User: I want to learn what improves a minibinder against one target, the very short patch repair endonuclease from Pseudomonadota, possibly shown here as a single domain.
Target sequence: MVDIVTPDVRSRMMAAIGGTNTRPEIALRKTLHARGVRFRLHRKDLPGSPDLVFPRYRAVAFVHGCFWHRHLGCRYATTPSTRPEFWQAKFDANVARDYRAIEDLGRMGWRVAIVWECAIRSRLPEIARDLVAWLAAESEPGHPDTIDLGQG
Starting minibinder, 67 residues: SEEEKEKLIELVNEYFYKILDKKYKKFEKIYEKYKDKGLSKEEFEILVNKALKKFMSKGQDVIELIE

Predicted structure:
């Protein structure tokens, strides 16, 4: 995406955001680091701005908040009672954006992991083990290689 | 009781949703201020989703304590 927002405007918006990651995100990163997994954070030049990038494995991971990314069957994927049609449209747009990012990353040769925050909250050791195993597994060129780590 | 926990979780969710809606409206005012300076609607929504991700995750932290 061509960045048409000036760096000054972007910096002000990011400062207003506060910049800290969620508790599950931090826990996952600490667990991966303890297991010796090397990664980079936040590459803006990749579709969807993945939370984690694993260059050695040509893989990325999105740490999805269940509310925003609409984790099916999850108690955290509730819909606000105020302005429900507005929020449903916004959630639909988020989900569509997620699918486009995964598709674009696949076309660029990136492997994609989706890690749901509810799964991190309840099953971090298993999630980290499965992610590491998936990273180490050999993939076939030209096939989508996506894993969804969130079955509760 | 499990019934009381579910009622409390619903109240916590509604509290956070009301604040979420108010926060989103404030960000929409920021979008209106900067859209003519090159801020696209898609970029605005990505930034706002990141900004509000932490807020909603705190709501889920509270729900986790109830359970």
């Amino acid at each position: 995406m061509v960045d048409i927002v000036t760096p000054d405007v972007r910096s002000r918006m990011m400062a207003a955001i506060g910049g800290t990651n969620t508790r599950p995100e931090i826990a996952l990163r600490k667990t991966l680091h303890a297991r010796g997994v090397r990664f980079r954070l936040h590459r803006k030049d990749l579709p969807g701005s993945p939370d984690l990038v694993f260059p050695r494995y040509r893989a990325v991971a999105f740490v999805h908040g269940c509310f925003w990314h609409r984790h099916l069957g999850c108690r955290y994927a509730t819909t606000p009672s105020t302005r429900p049609e507005f929020w449903q449209a916004k959630f639909d747009a988020n989900v569509a954006r997620d699918y486009r990012a995964i598709e674009d990353l696949g076309r660029m040769g990136w492997r994609v992991a989706i890690v749901w925050e509810c799964a991190i909250r309840s099953r971090l050791p298993e999630i980290a083990r499965d992610l590491v195993a998936w990273l180490a597994a050999e993939s076939e060129p030209g096939h989508p290689d996506t894993i969804d780590l969130g079955q509760g | 009781s499990e019934e009381e926990k579910e009622k409390l979780i619903e109240l916590v969710n509604e509290y956070f949703y009301k604040i979420l809606d108010k926060k989103y409206k404030k960000f929409e005012k920021i979008y209106e201020k900067y859209k003519d300076k090159g801020l696209s609607k898609e970029e605005f929504e990505i930034l706002v989703n990141k900004a509000l991700k932490k807020f909603m995750s705190k709501g889920q932290d509270v729900i986790e304590l109830i359970e």
Where does the binder sit?

Expert: Enzymes of this family nick DNA beside T:G mismatches. The modelled site mixes greasy and basic surface: target residues M13, F67, W68, F86 and W87 offer hydrophobic contact, while R23, R75, R83, K90, R97 and R121 bring positive charge. Two binder helices cover it. In helix 1, L20 lies against F67, W68 and W87, and D21 forms a salt bridge with R83. In helix 2, M56 meets F67 and W68, and D61 pairs with R23 and R121. Everything here, structures and binding effects alike, is a computed estimate that would need experimental confirmation.

User: Take I9P/Y34P/S57D first. What do those binder residues do in the parent?

Expert: I9 and Y34 are in helix 1; I9 has no steady target contact, and Y34 rests on V9. S57, in helix 2, touches T22 and hydrogen-bonds to R121 through both side chain and backbone. With all three replacements, predicted affinity falls, and the parent stays. The model gives no dependable placement for the variant, so its new contacts can't be read. Proline tends to break helices, and two land in helix 1, which is a likely reason, though S57D is not tested separately.

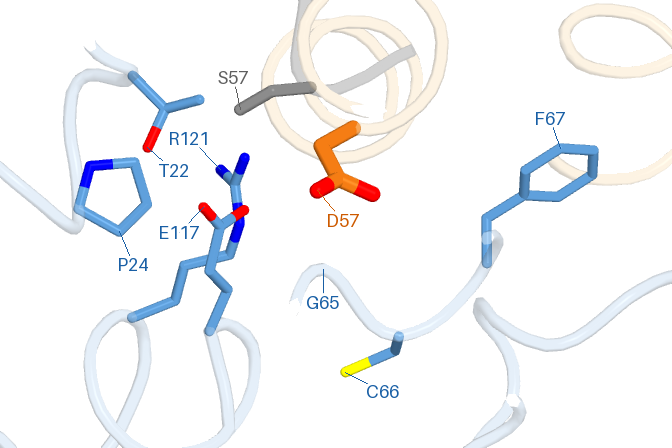
S57D laid onto the parent's pose, with the old side chain in gray, the new one in orange and target residues including T22, E117 and R121 in blue. In every panel, a dashed line is a polar contact in that particular model; some don't hold up in repeat predictions, and the text doesn't count them.

User: What about E28A/F44L/D61E on that same parent?

Expert: E28 in helix 1 only grazes F86, and F44 in helix 2 only grazes M13. D61 does more, with salt bridges to R23 and R121. This step is predicted to diminish binding, so none of it is kept. Again the pose is too uncertain to show what replaces those contacts. D61E preserves the negative charge, so lost charge can't be the explanation at that position, and the three replacements can't be told apart.

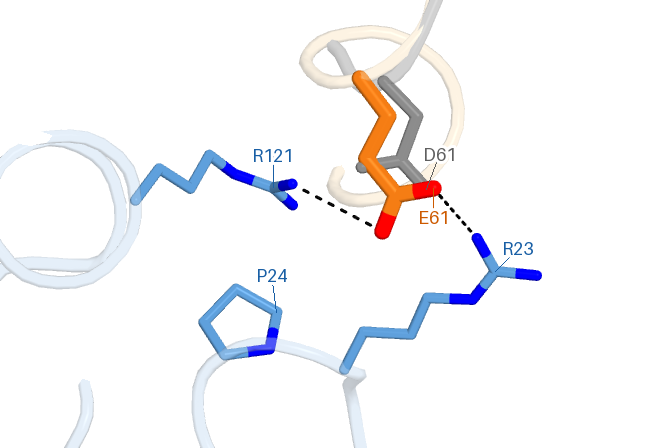
D61E beside target residues R23, P24 and R121.

User: Next, a single replacement: Q60→F.

Expert: Q60 is near the end of helix 2, against the target's Y76. Predicted affinity is essentially unchanged, and the parent stands. F60 keeps Y76 and adds F67; nearby, E64 gains a hydrogen bond to Y76 while I63 loses its contact with that residue. The extra aromatic contact is probably offset by what shifts around it.

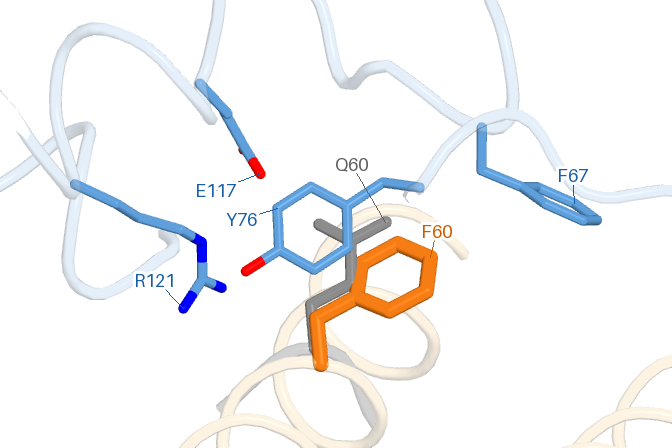
Q60F near target residues F67, Y76, E117 and R121.

User: And I9→W, still on the starting design?

Expert: I9, early in helix 1, makes no steady contact with the target. The modelled interface deteriorates, and I9 stays. Yet W9 reaches R75, Y76 and T78, N13 and Y17 gain hydrogen bonds to T78, and E45 touches K90. Against that, I30 lets go of M13 and N49 loses its hydrogen bond to K90. The contact list doesn't clearly explain the fall; it does show that more contacts need not mean better predicted binding.

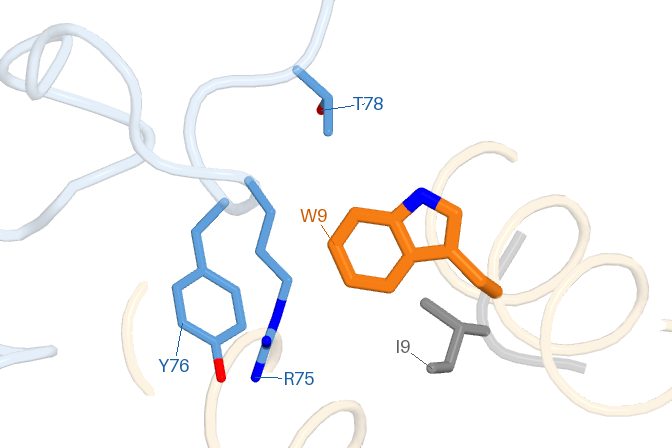
I9W beside target residues R75, Y76 and T78.

User: Now K50L/Q60F/D61E together. What is at stake?

Expert: All three are in helix 2. K50 just brushes S49, Q60 rests on Y76, and D61 holds its salt bridges to R23 and R121. Predicted affinity decreases, the pose is unreliable, and the parent carries on. Q60F alone is neutral, so suspicion shifts to K50L, D61E or the combination. D61E also appears in the earlier losing trio, which is suggestive but not proof.

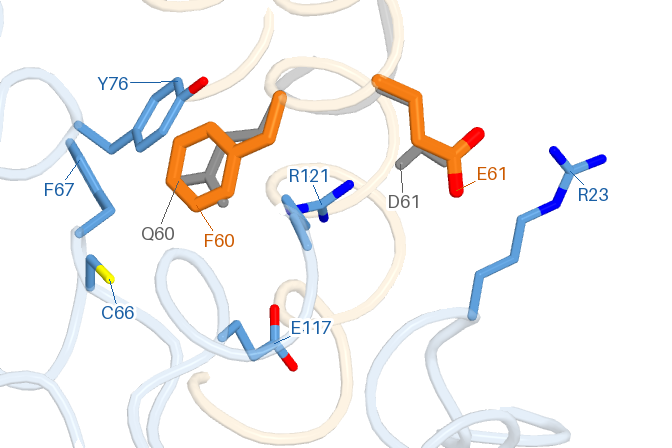
Q60F and D61E near target residues R23, F67, Y76 and R121.

User: How does E14→D fare?

Expert: E14, in helix 1, hydrogen-bonds to the target's S81. Aspartate has the same charge on a shorter side chain. The step leaves predicted binding about level, so E14 remains. D14 merely skims S81, which suggests that this hydrogen bond contributes little.

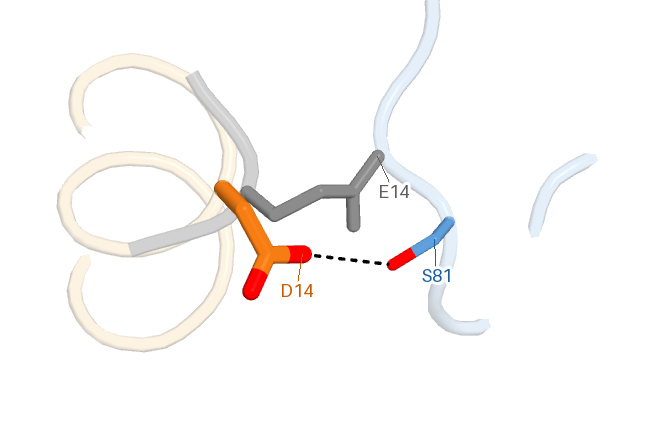
E14D beside target residue S81.

User: E6→D makes the same kind of change nearer the start of helix 1. Does it matter?

Expert: E6 has no steady target contact in the parent. Predicted affinity holds steady, and the parent is retained. D6 makes no steady contact either, so a neutral result is unsurprising: the charge is the same and no contact is exchanged.

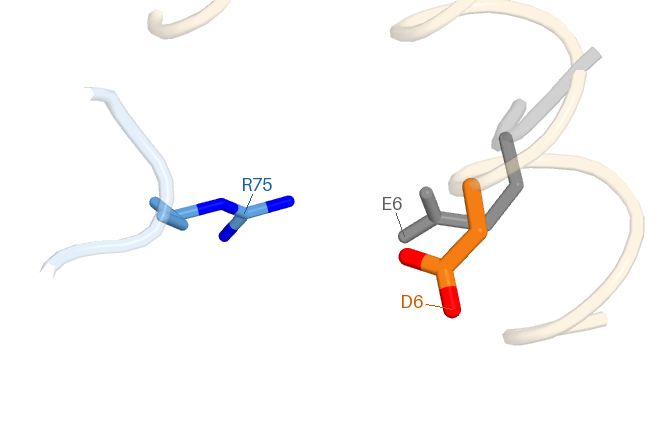
E6D in the neighbourhood of target residue R75.

User: Then Y34V/E45W/K50W. What do the old residues contribute?

Expert: Y34 in helix 1 covers V9. In helix 2, E45 lightly touches K90 and R97, and K50 lightly touches S49. The trio is predicted to diminish binding and is dropped. V34 has no steady contact, while W45 lies on K90 and W50 on M14 and T20. Elsewhere, Y24 and N49 lose contacts with K90, and K53 loses its hydrogen bond to the backbone of V63. Perhaps the bulky tryptophans don't repay the polar contacts lost, but no single replacement can be blamed.

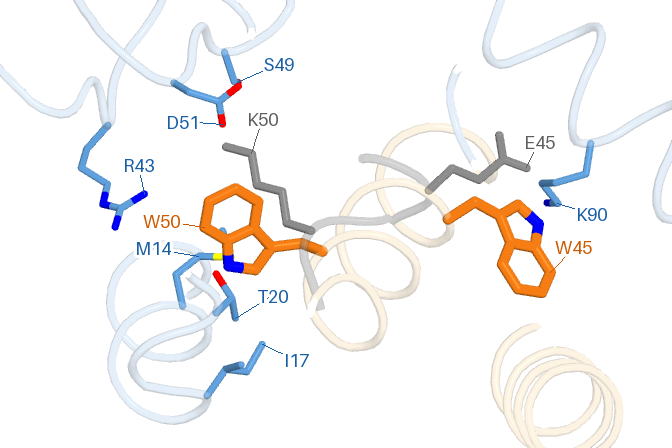
E45W and K50W near target residues M14, T20, S49 and K90.

User: K25R/K53T/E67S spreads over both helices and the tail. What happens?

Expert: K25, in helix 1, sits close to R83, an unfavourable pairing of like charges. K53, in helix 2, touches T22, pairs with E25 and hydrogen-bonds to the backbone of V63. E67, in the end loop, forms a salt bridge with R75. As a set, the replacements leave predicted affinity roughly where it was, so the parent is kept. R25 now lies against R83, T53 scarcely meets T22, and S67 hydrogen-bonds to R75. E28 gains a salt bridge with R83 and Y24 a hydrogen bond to K90, but L20 loses W68. Gains and losses plausibly cancel.

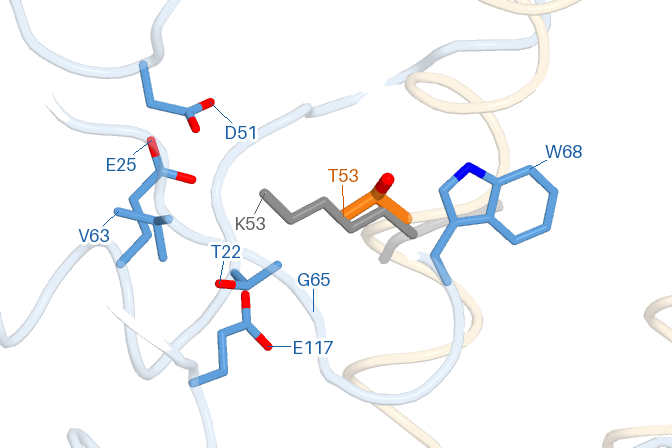
K53T beside target residues T22, E25, D51 and V63.

User: Try Y17→H on the starting design.

Expert: Y17, in helix 1, lies against F67 and P80 and hydrogen-bonds to T78. Predicted affinity rises sharply, and H17 enters the parent. It keeps the T78 hydrogen bond and the P80 contact but gives up F67. D21 gains a hydrogen bond to T82, and E28 a salt bridge with R83 and contact with F86; E14 loses S81 and N49 its hydrogen bond to K90. One inference is that a smaller, more polar ring suits the T78 edge, though the contacts alone hardly account for so large a gain.

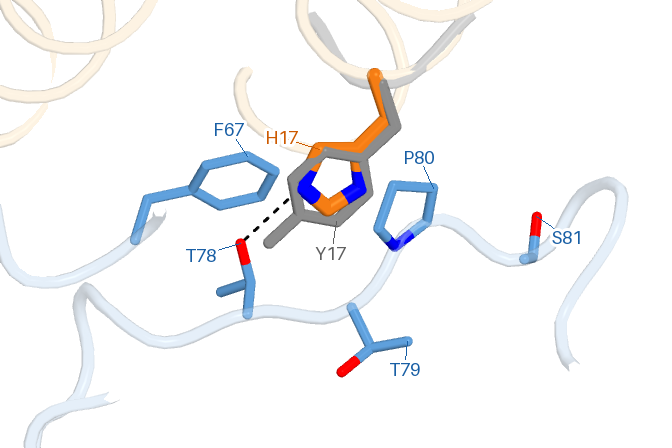
Y17H near target residues F67, T78, T79, P80 and S81.

User: With H17 in place, what does E64→H do?

Expert: E64, late in helix 2, pairs with R23 and R121 and also lies along R121. The modelled interface improves despite the lost salt bridges, and H64 joins H17 in the parent. H64 still covers R121. Q60 gains hydrogen bonds to R121 and the backbone of Y76, and E67 gains one to Y76. Those new polar contacts may compensate for the lost charge pairing.

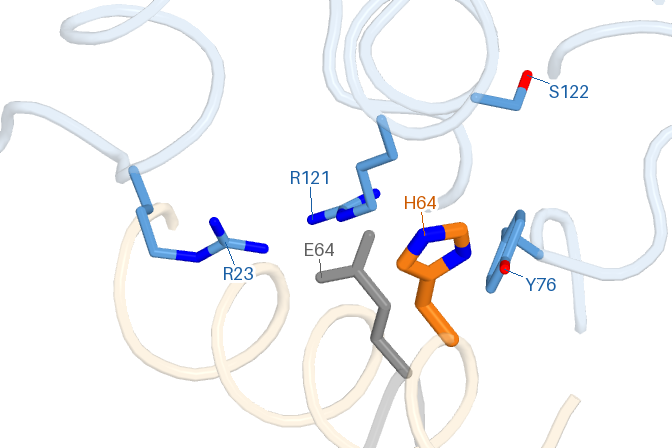
E64H beside target residues R23, Y76, R121 and S122.

User: On that parent, consider Y24W/E45D/N49M.

Expert: Y24, in helix 1, covers F86, W87 and K90 and hydrogen-bonds to K90. In helix 2, E45 pairs with R97, while N49 touches W68 and hydrogen-bonds to K90 and N94. Together the replacements are predicted to boost binding, and all three are carried forward. W24 adds W68 to its contacts, D45 pairs with K90 instead of R97, and M49 lies against W68, K90 and N94. Y34 gains a hydrogen bond to R12, though E28 loses F86 and L52 loses W68. More hydrophobic surface near W68 is a reasonable explanation, but the credit is shared.

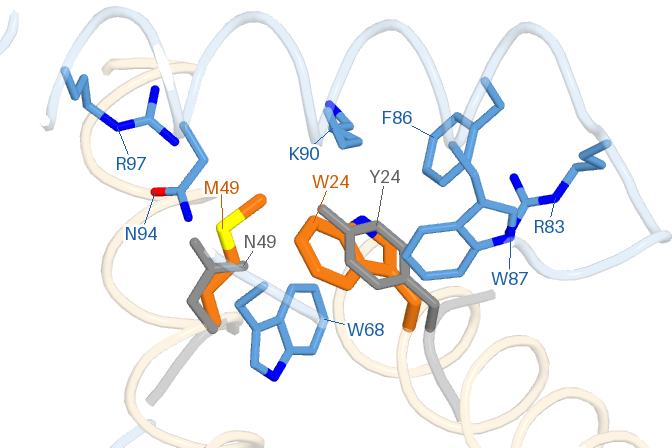
Y24W and N49M near target residues W68, F86, W87, K90 and N94.

User: Does Q60→E change anything in this newer parent?

Expert: Q60 now touches Y76 and hydrogen-bonds to its backbone. Predicted affinity barely moves, so Q60 stays. E60 still meets Y76, shifts its hydrogen bond to the backbone of F67 and gains a salt bridge with R121. It also comes close to E117, whose like charge may cancel the benefit.

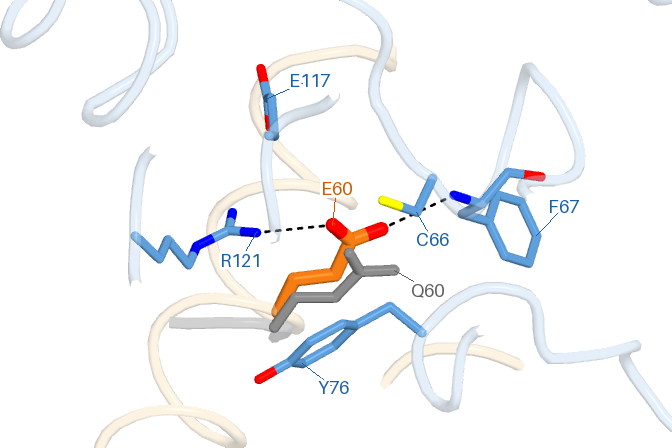
Q60E beside target residues F67, Y76, E117 and R121.

User: What about G59→R, one position earlier in helix 2?

Expert: G59 has no steady target contact. The step is predicted to be neutral, and the parent remains. R59 touches Y76 and hydrogen-bonds to its backbone and to T78. Q60 moves to C66, E28 regains F86, H17 loses its contact with T78, and E42 loses R97. The new arginine contacts are probably balanced by these shifts.

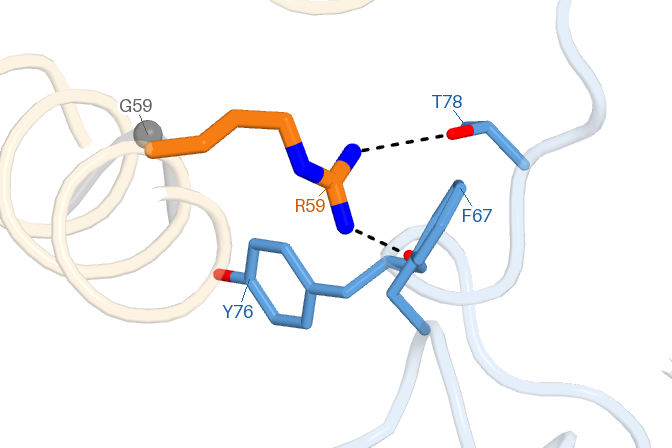
G59R near target residues F67, Y76 and T78.

User: And L20F/D61E/E67D?

Expert: L20, in helix 1, spans F67, W68 and W87. D61, in helix 2, touches R23 and pairs with R121. E67, in the end loop, pairs with R75 and hydrogen-bonds to Y76. Predicted affinity falls steeply, and all three replacements are rejected. With no trustworthy pose, the new contacts are unknown. Both acids keep their charge, so charge loss isn't the reason; a larger ring at position 20 may fit poorly, but nothing here isolates it.

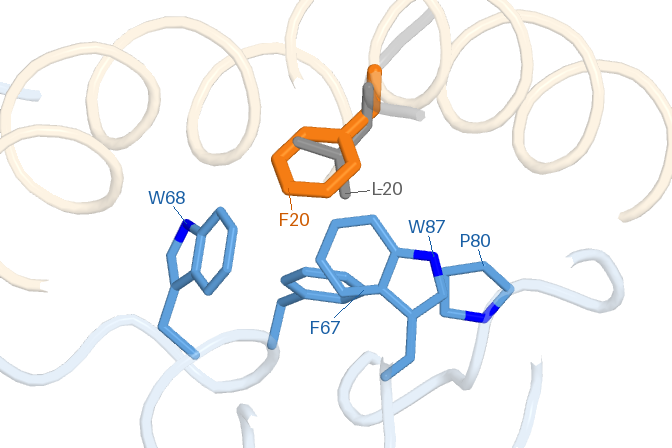
L20F laid onto the parent's pose, near target residues F67, W68, P80 and W87.

User: Now W24→M, leaving D45 and M49 alone.

Expert: W24 covers W68, F86, W87 and K90. Predicted affinity stays about the same, so W24 is kept. M24 touches the same four residues. Around it, E28 gains F86 and L52 gains W68, while D45 and M49 lose contact with K90. Both side chains are large and hydrophobic, which may be what matters more than the aromatic ring.

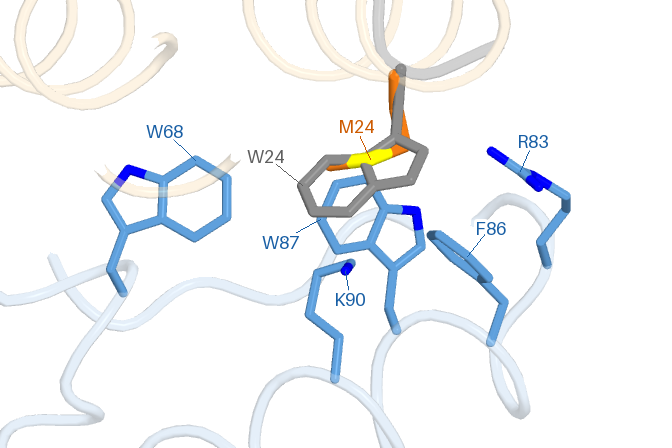
W24M beside target residues W68, R83, F86, W87 and K90.

User: Which design is the overall best, then?

Expert: It is the parent carrying Y17H, E64H and Y24W/E45D/N49M, with a far higher predicted affinity than the starting design.
Final design: SEEEKEKLIELVNEYFHKILDKKWKKFEKIYEKYKDKGLSKEEFDILVMKALKKFMSKGQDVIHLIE

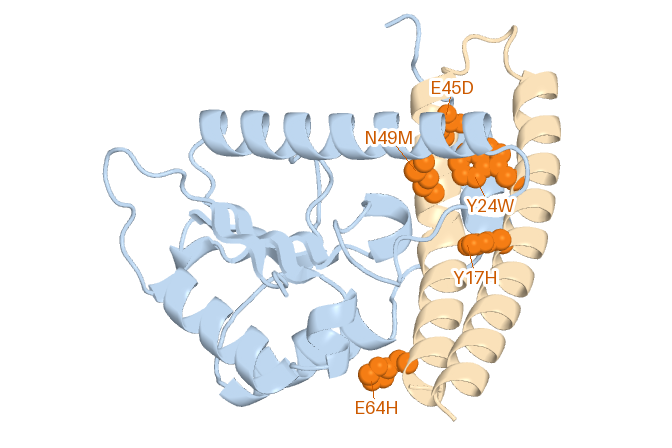
The whole final complex, with the target in pale blue, the binder in pale orange and the side chains that differ from the start as orange spheres.

User: What does this target want from a binder?

Expert: In helix 1, the predictions favor histidine over tyrosine at 17, the clearest lesson because it is tested alone. Position 24 wants a large hydrophobic side chain over W68, F86 and W87; tryptophan and methionine do equally well. Leucine at 20 fills the same greasy patch, and D21 answers R83.

In helix 2, M49 and M56 extend the hydrophobic contact to W68. D45 answers K90, though D45 and M49 share credit with W24. H64 is favored over glutamate beside R121. Keep aspartate at 61: every set containing D61E loses, although it is never tried alone. Acids elsewhere also suit this basic surface, such as E43 facing R10 and E67 facing R75.

Some positions are forgiving: 60 accepts glutamine, phenylalanine or glutamate, 59 accepts arginine, and aspartate is tolerated at 6 and 14. Avoid tryptophan at 9 and, more tentatively, prolines within helix 1, tryptophans at 45 and 50, and phenylalanine at 20, all of which are seen only in losing combinations. Above all, don't simply count contacts: W9 adds several and still lowers predicted affinity.